Student: The target is an OmpH family outer membrane protein from a Xanthomonadales bacterium.

Target sequence: MNIFRHILPACIIIIVATHSYAKKEEVDEVQEVQKLLGKAYELNYVDAAPVEISFIEKKIIQAKEFKEKRKKRDFSQIIAEIKADLKIVKKRYEINQLQKQLSHLKQSNIESQRILDDLQGQLQ

Starting minibinder: SEKIIEELKELIDEAKKIADEEPSEENVKKLIEIGKKAAKLKKKAKNKKIKKAIESLEEFLDILMEKRGMSPKYRKYYREWRRFRRRER

Tutor: All structures and outcomes here reflect a computed picture of the interface, and none comes from a laboratory measurement.

Student: What happens with lysine in place of the binder's Ile5 and alanine in place of its Leu8?

Tutor: Both sit in helix 1, where Ile5 rests against the target's Leu102, Leu105 and Lys106, and Leu8 also meets Leu102. The pair is predicted to be severely damaging. No reliable binding pose emerges. Adding a charge and removing nonpolar bulk probably spoils the cover over these leucines, though the two effects cannot be separated.

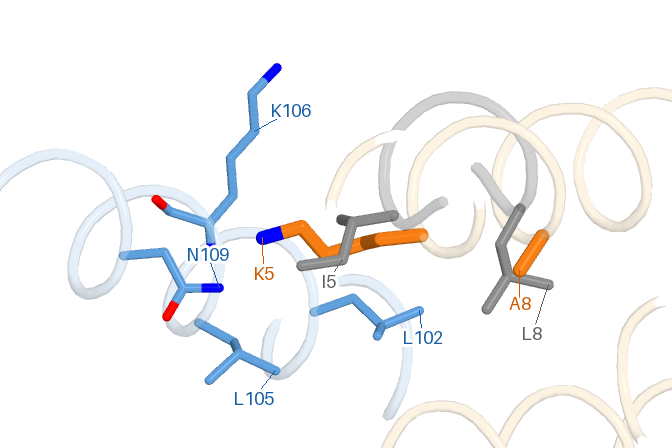
Lysine in place of Ile5 and alanine in place of Leu8, with old side chains gray, new ones orange, and target Leu102, Leu105, Lys106 and Asn109 blue. The close-ups each come from a single predicted structure, whose polar contacts are dashed; the discussion ignores those that don't recur across predictions.

Student: What about valine in place of Met70?

Tutor: Met70, in binder helix 3, lies against the target's Ala80 and Glu81. This substitution is predicted to be damaging. The binder's placement becomes uncertain. Valine is shorter and branches close to the backbone, so it may both fall short of the target and suit the helix less well.

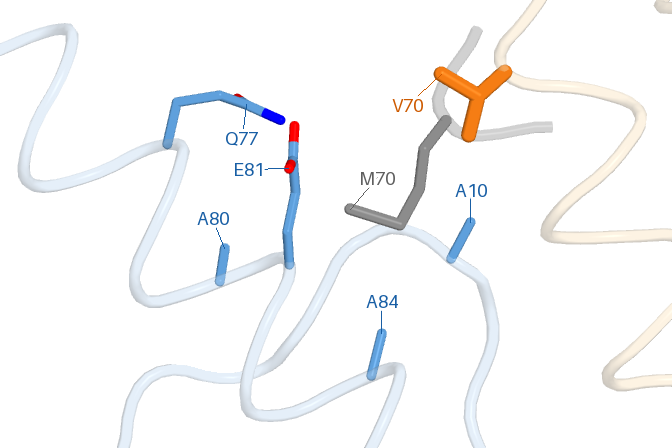
Valine in place of Met70, with target residues including Ala80, Glu81 and Ala84.

Student: And phenylalanine in place of Leu8?

Tutor: Leu8 touches the target's Leu102, and the prediction is that this exchange is damaging. There is no dependable pose to inspect. Since phenylalanine is also hydrophobic, the trouble may be the size or shape of its rigid ring.

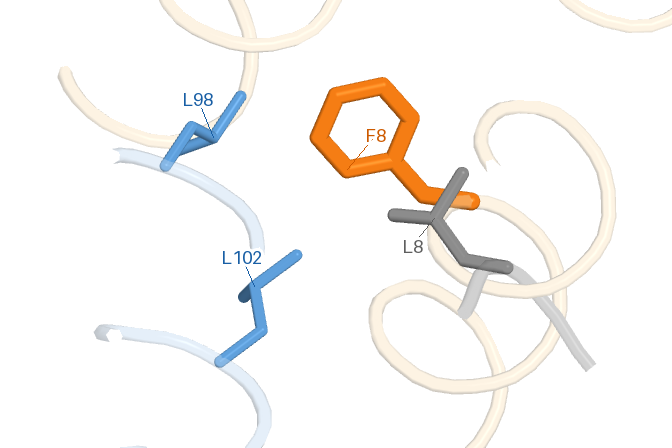
Phenylalanine in place of Leu8, with target Leu98 and Leu102.

Student: How does tryptophan in place of Phe60 fare?

Tutor: Phe60, midway along helix 3, nestles against the target's Lys91, Arg92 and Ile95. Tryptophan is predicted to be damaging here, leaving the complex poorly defined. Its larger double ring may not fit the space between those side chains.

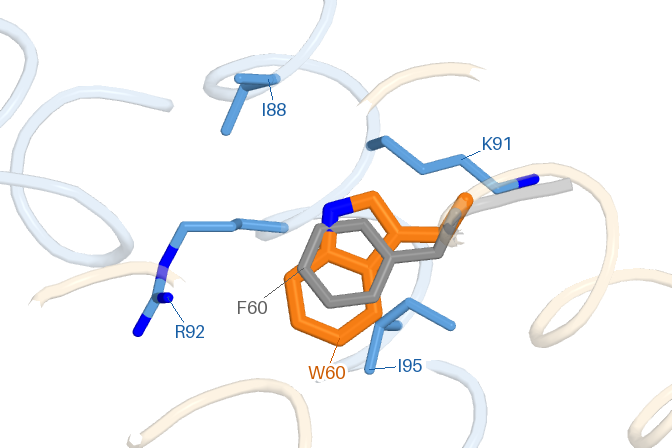
Tryptophan in place of Phe60, laid onto the parent's pose, with target Ile88, Lys91, Arg92 and Ile95.

Student: Suppose the binder has glutamate in place of Ile5 and arginine in place of Leu64?

Tutor: Ile5 covers the target's Leu102, Leu105 and Lys106, while Leu64 in helix 3 meets its Ile88. This design is predicted to be highly damaging and yields no trustworthy pose. Both substitutions put a charge where a hydrophobic contact lies in the parent sequence. Shielding a charge from water is costly, so either could be responsible.

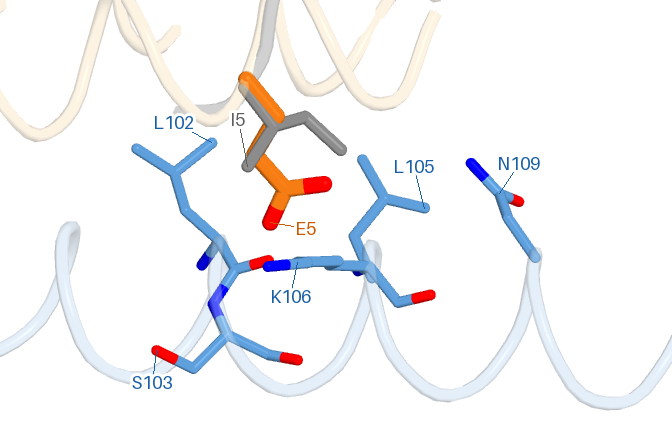
Glutamate in place of Ile5, laid onto the parent's pose, with target residues including Leu102, Leu105 and Lys106.

Student: What of valine in place of Leu57, with methionine in place of Ile63?

Tutor: Both belong to helix 3. Leu57 only grazes the target's Ile95, whereas Ile63 sits against its Lys87, Ile88 and Lys91. Together the substitutions are predicted to be very damaging, and the binder cannot be placed with confidence. Valine might weaken the binder's own packing, or flexible methionine might fill its site less firmly.

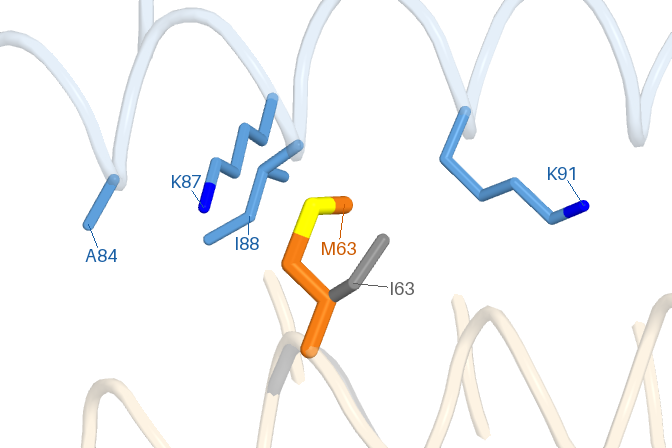
Methionine in place of Ile63, laid onto the parent's pose, with target Ala84, Lys87, Ile88 and Lys91.

Student: And histidine in place of Ile63?

Tutor: Ile63 contacts the target's Ile88 and the flanking Lys87 and Lys91. Histidine is predicted to be damaging, again without a settled pose. Lysines have long hydrocarbon stems, so this site is probably more hydrophobic than its charges suggest, and a poor match for a polar ring. The starting design remains the parent sequence.

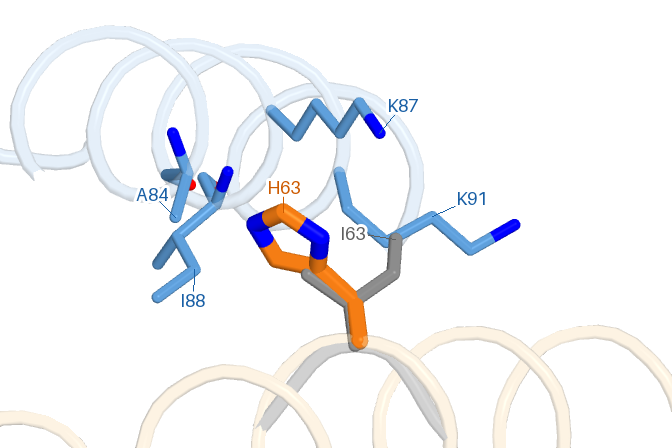
Histidine in place of Ile63, laid onto the parent's pose, with target Ala84, Lys87, Ile88 and Lys91.

Student: What does leucine in place of Lys49 do?

Tutor: Lys49, early in helix 3, just brushes the target's Leu105. Leucine is predicted to be strongly advantageous, and this design becomes the parent sequence. Leu49 fits against the target's Gln101, Leu102 and Leu105, probably covering that leucine patch as a charged side chain cannot. Elsewhere, binder Ile12 gains contact with target Ile95, and binder Lys52 with target Leu98. The binder's Lys9 loses its contact with target Leu102 and its hydrogen bond to Ser103, and binder Lys16 leaves target Ile95.

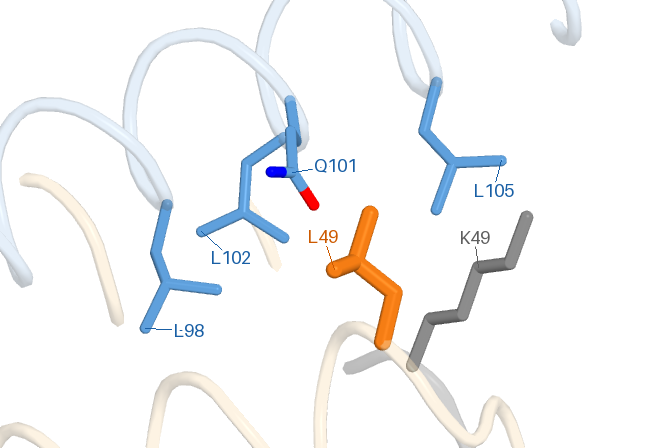
Leucine in place of Lys49, with target Leu98, Gln101, Leu102 and Leu105.

Student: From there, what about tyrosine in place of Leu49 and glutamine in place of Lys67?

Tutor: Leu49 has the contacts just described. Lys67, farther along helix 3, touches the target's Ala84 and forms a salt bridge with its Asp85, despite lying near its positive Lys59. The combination is predicted to be severely damaging. The binder adopts a different pose, with Tyr49 on target Ile115 and Gln67 skimming target Leu98, Gln99 and Leu102. A bulky ring at the leucine patch, the lost salt bridge, or both may disfavor the earlier alignment.

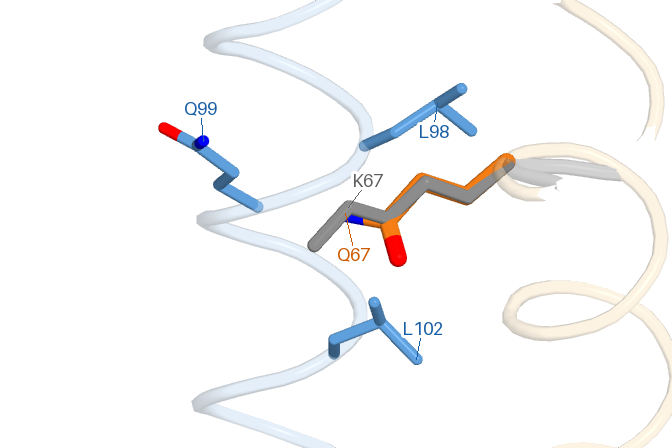
Glutamine in place of Lys67, with the parent binder laid onto the new pose beside target Leu98, Gln99 and Leu102.

Student: How about methionine in place of Glu2?

Tutor: Glu2, at the start of helix 1, leans on the target's Lys106. The substitution is predicted to be tolerated, with no real change, and is not kept. Met2 reaches the target's Asn109 and Ile110 instead, apparently trading one peripheral contact for others of similar worth.

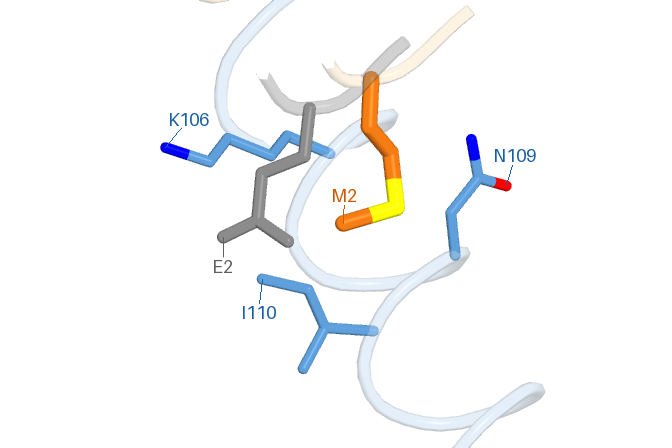
Methionine in place of Glu2, with target Lys106, Asn109 and Ile110.

Student: What follows from leucine in place of both Ile63 and Met70?

Tutor: In the parent sequence, Ile63 meets the target's Lys87, Ile88 and Lys91, and Met70 meets its Ala80. This pair is predicted to be advantageous, and both are carried forward. Leu63 keeps the same partners, Leu70 touches target Glu81 as well as Ala80, and binder Lys67 picks up target Ile88. Leucine favors helices more than isoleucine and is less flexible than methionine, which may steady this stretch. Neither substitution can be credited alone.

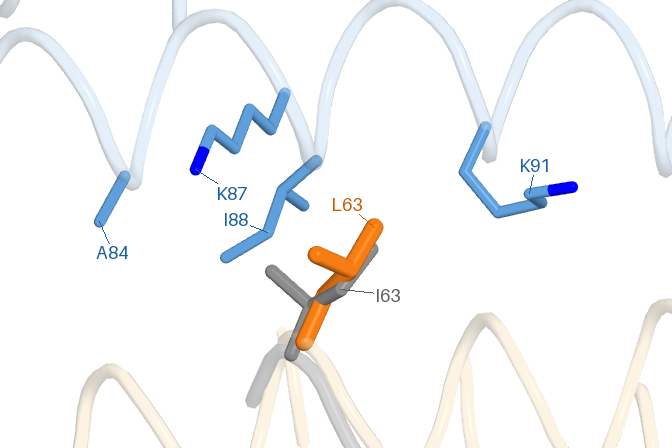
Leucine in place of Ile63, with target Ala84, Lys87, Ile88 and Lys91.

Student: And leucine in place of Lys16, with valine in place of Leu49?

Tutor: Lys16 in helix 1 lies along the target's Arg92 and hydrogen bonds to its Asn96 and Gln99. Leu49 covers target Gln101, Leu102 and Leu105. Changing both is predicted to be damaging. The pose shifts, taking Leu16 to target Lys106 and Val49 to target Leu119. A leucine side chain cannot make those hydrogen bonds, and valine has less reach, so either may help unseat the binder.

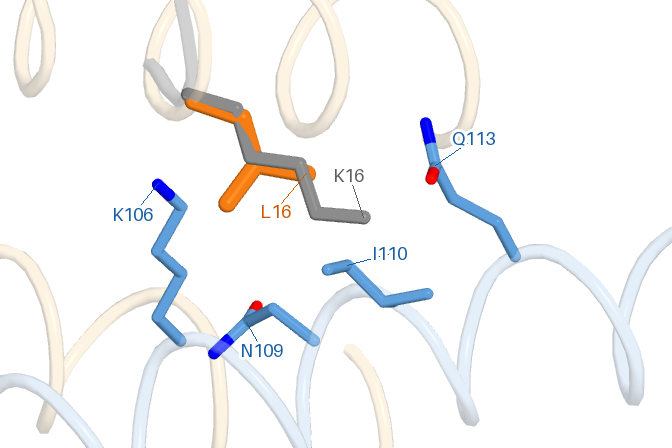
Leucine in place of Lys16, with the parent binder laid onto the new pose beside target Lys106, Asn109, Ile110 and Gln113.

Student: What happens with glutamate in place of Phe60?

Tutor: Phe60 now rests on the target's Lys91 and Ile95. Glutamate is predicted to be damaging, although it keeps both contacts and adds a salt bridge to target Arg92. Binder Ile50 replaces Ala53 against target Leu102, and binder Leu63 loses target Lys91. The new charge pair seemingly fails to make up for the ring's packing.

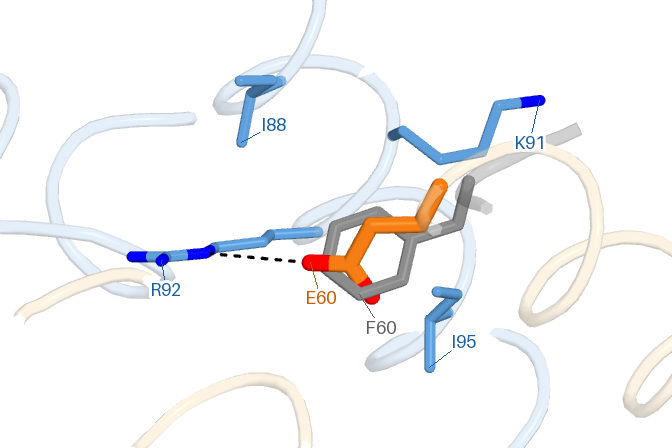
Glutamate in place of Phe60, with target Ile88, Lys91, Arg92 and Ile95.

Student: And isoleucine in place of Phe60?

Tutor: This removes the same ring from the target's Lys91 and Ile95, and it is predicted to be severely damaging. Ile60 still touches both, so the contacts do not explain the loss. With tryptophan and glutamate also doing poorly, the site seems to prefer phenylalanine's particular size and flat shape.

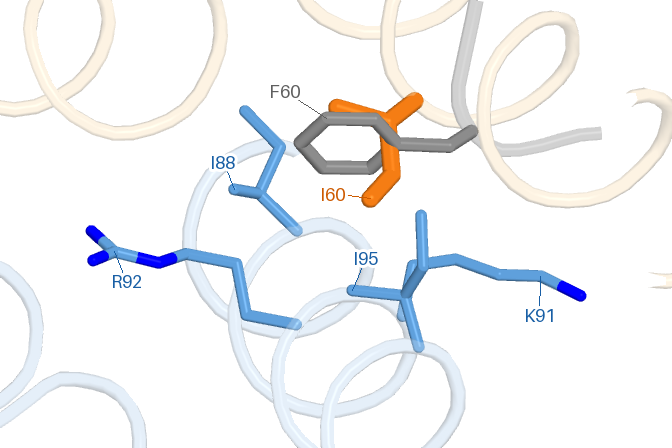
Isoleucine in place of Phe60, with target Ile88, Lys91, Arg92 and Ile95.

Student: How does phenylalanine in place of Lys9 fare?

Tutor: Lys9 in helix 1 now has only a glancing contact with the target's Gln99. Phenylalanine is predicted to be tolerated but neutral, so the parent sequence stands. The ring settles on target Gln99 and Leu102 while binder Ala53 loses Leu102, and the gain and loss may cancel.

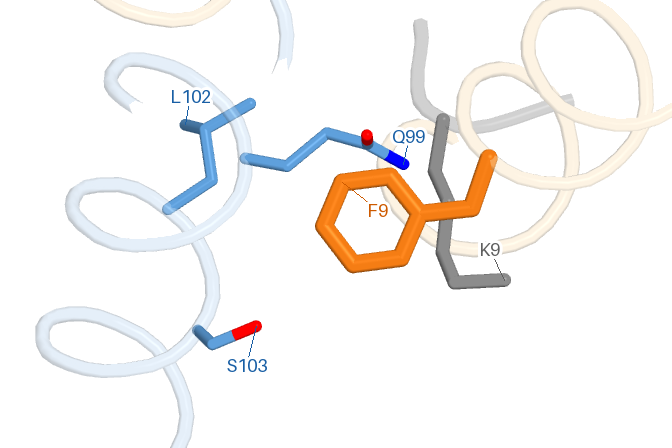
Phenylalanine in place of Lys9, with target Gln99, Leu102 and Ser103.

Student: What about leucine in place of Met65?

Tutor: Met65 is in helix 3 but has no consistent contact with the target. The prediction is that leucine is tolerated, leaving things much as they are, and it is not adopted. Leu65 also stays clear of the target, which probably explains the result. Binder Glu2 loses its contact with target Lys106 at no evident cost.

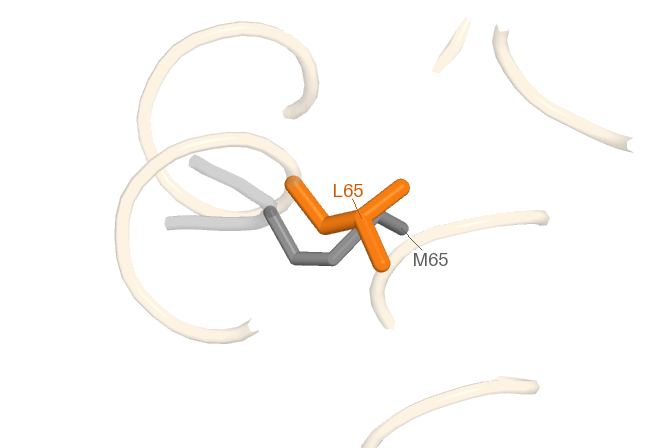
Leucine in place of Met65, with no target residue near enough to draw.

Student: And glutamate in place of Lys73?

Tutor: Lys73, in helix 4, has no regular partner on the target. Reversing its charge is predicted to be tolerated, making essentially no difference, and the parent sequence is unchanged. Glu73 finds no partner either, so charge here probably matters little to the interface.

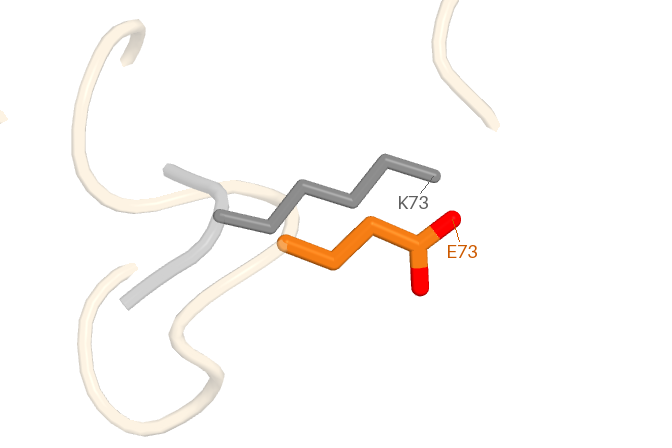
Glutamate in place of Lys73, with no target residue within drawing range.

Student: Which design is best overall?

Tutor: It is the one with leucine in place of each of Lys49, Ile63 and Met70, a combination predicted to be strongly advantageous over the start, with a confidently modelled interface.

Final sequence: SEKIIEELKELIDEAKKIADEEPSEENVKKLIEIGKKAAKLKKKAKNKLIKKAIESLEEFLDLLMEKRGLSPKYRKYYREWRRFRRRER

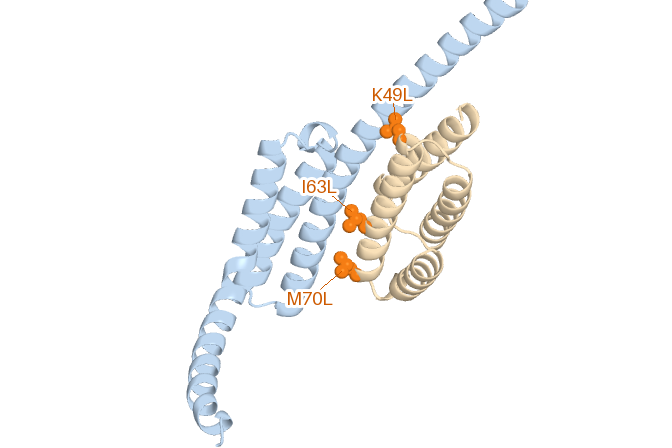
The whole final complex, with the target pale blue, the binder pale orange, and side chains that differ from the start as orange spheres.

Student: So what does this target want from a binder?

Tutor: The predictions favor two binder helices laying hydrophobic side chains along the target's helical surface from Ala80 to Lys106. The patch around target Leu102 and Leu105 is best served by Ile5 and Leu49, the latter giving the clearest single gain, with Leu8 retained nearby. In the middle, binder position 60 favors phenylalanine against target Lys91 and Ile95. Farther along, the favored design sets leucines at 63 and 64 against target Ile88, and at 70 against target Ala80 and Glu81.

Polar contacts border this strip in the modelled complex. Binder Lys16 hydrogen bonds to target Asn96 and Gln99, and binder Glu6, Asp20, Glu59 and Lys67 pair with target Lys106, Arg92, Lys91 and Asp85, respectively. These seem worth keeping, though none is tested alone.

In the binder, the predictions disfavor phenylalanine at 8, histidine at 63, valine at 70, and tryptophan, glutamate or isoleucine at 60. Paired substitutions also caution, less directly, against charges at 5 and 64 and against tyrosine or valine at 49. The changes at 2, 9, 65 and 73 offer little. Above all, the predictions favor hydrophobic side chains of matching size and shape along the central strip.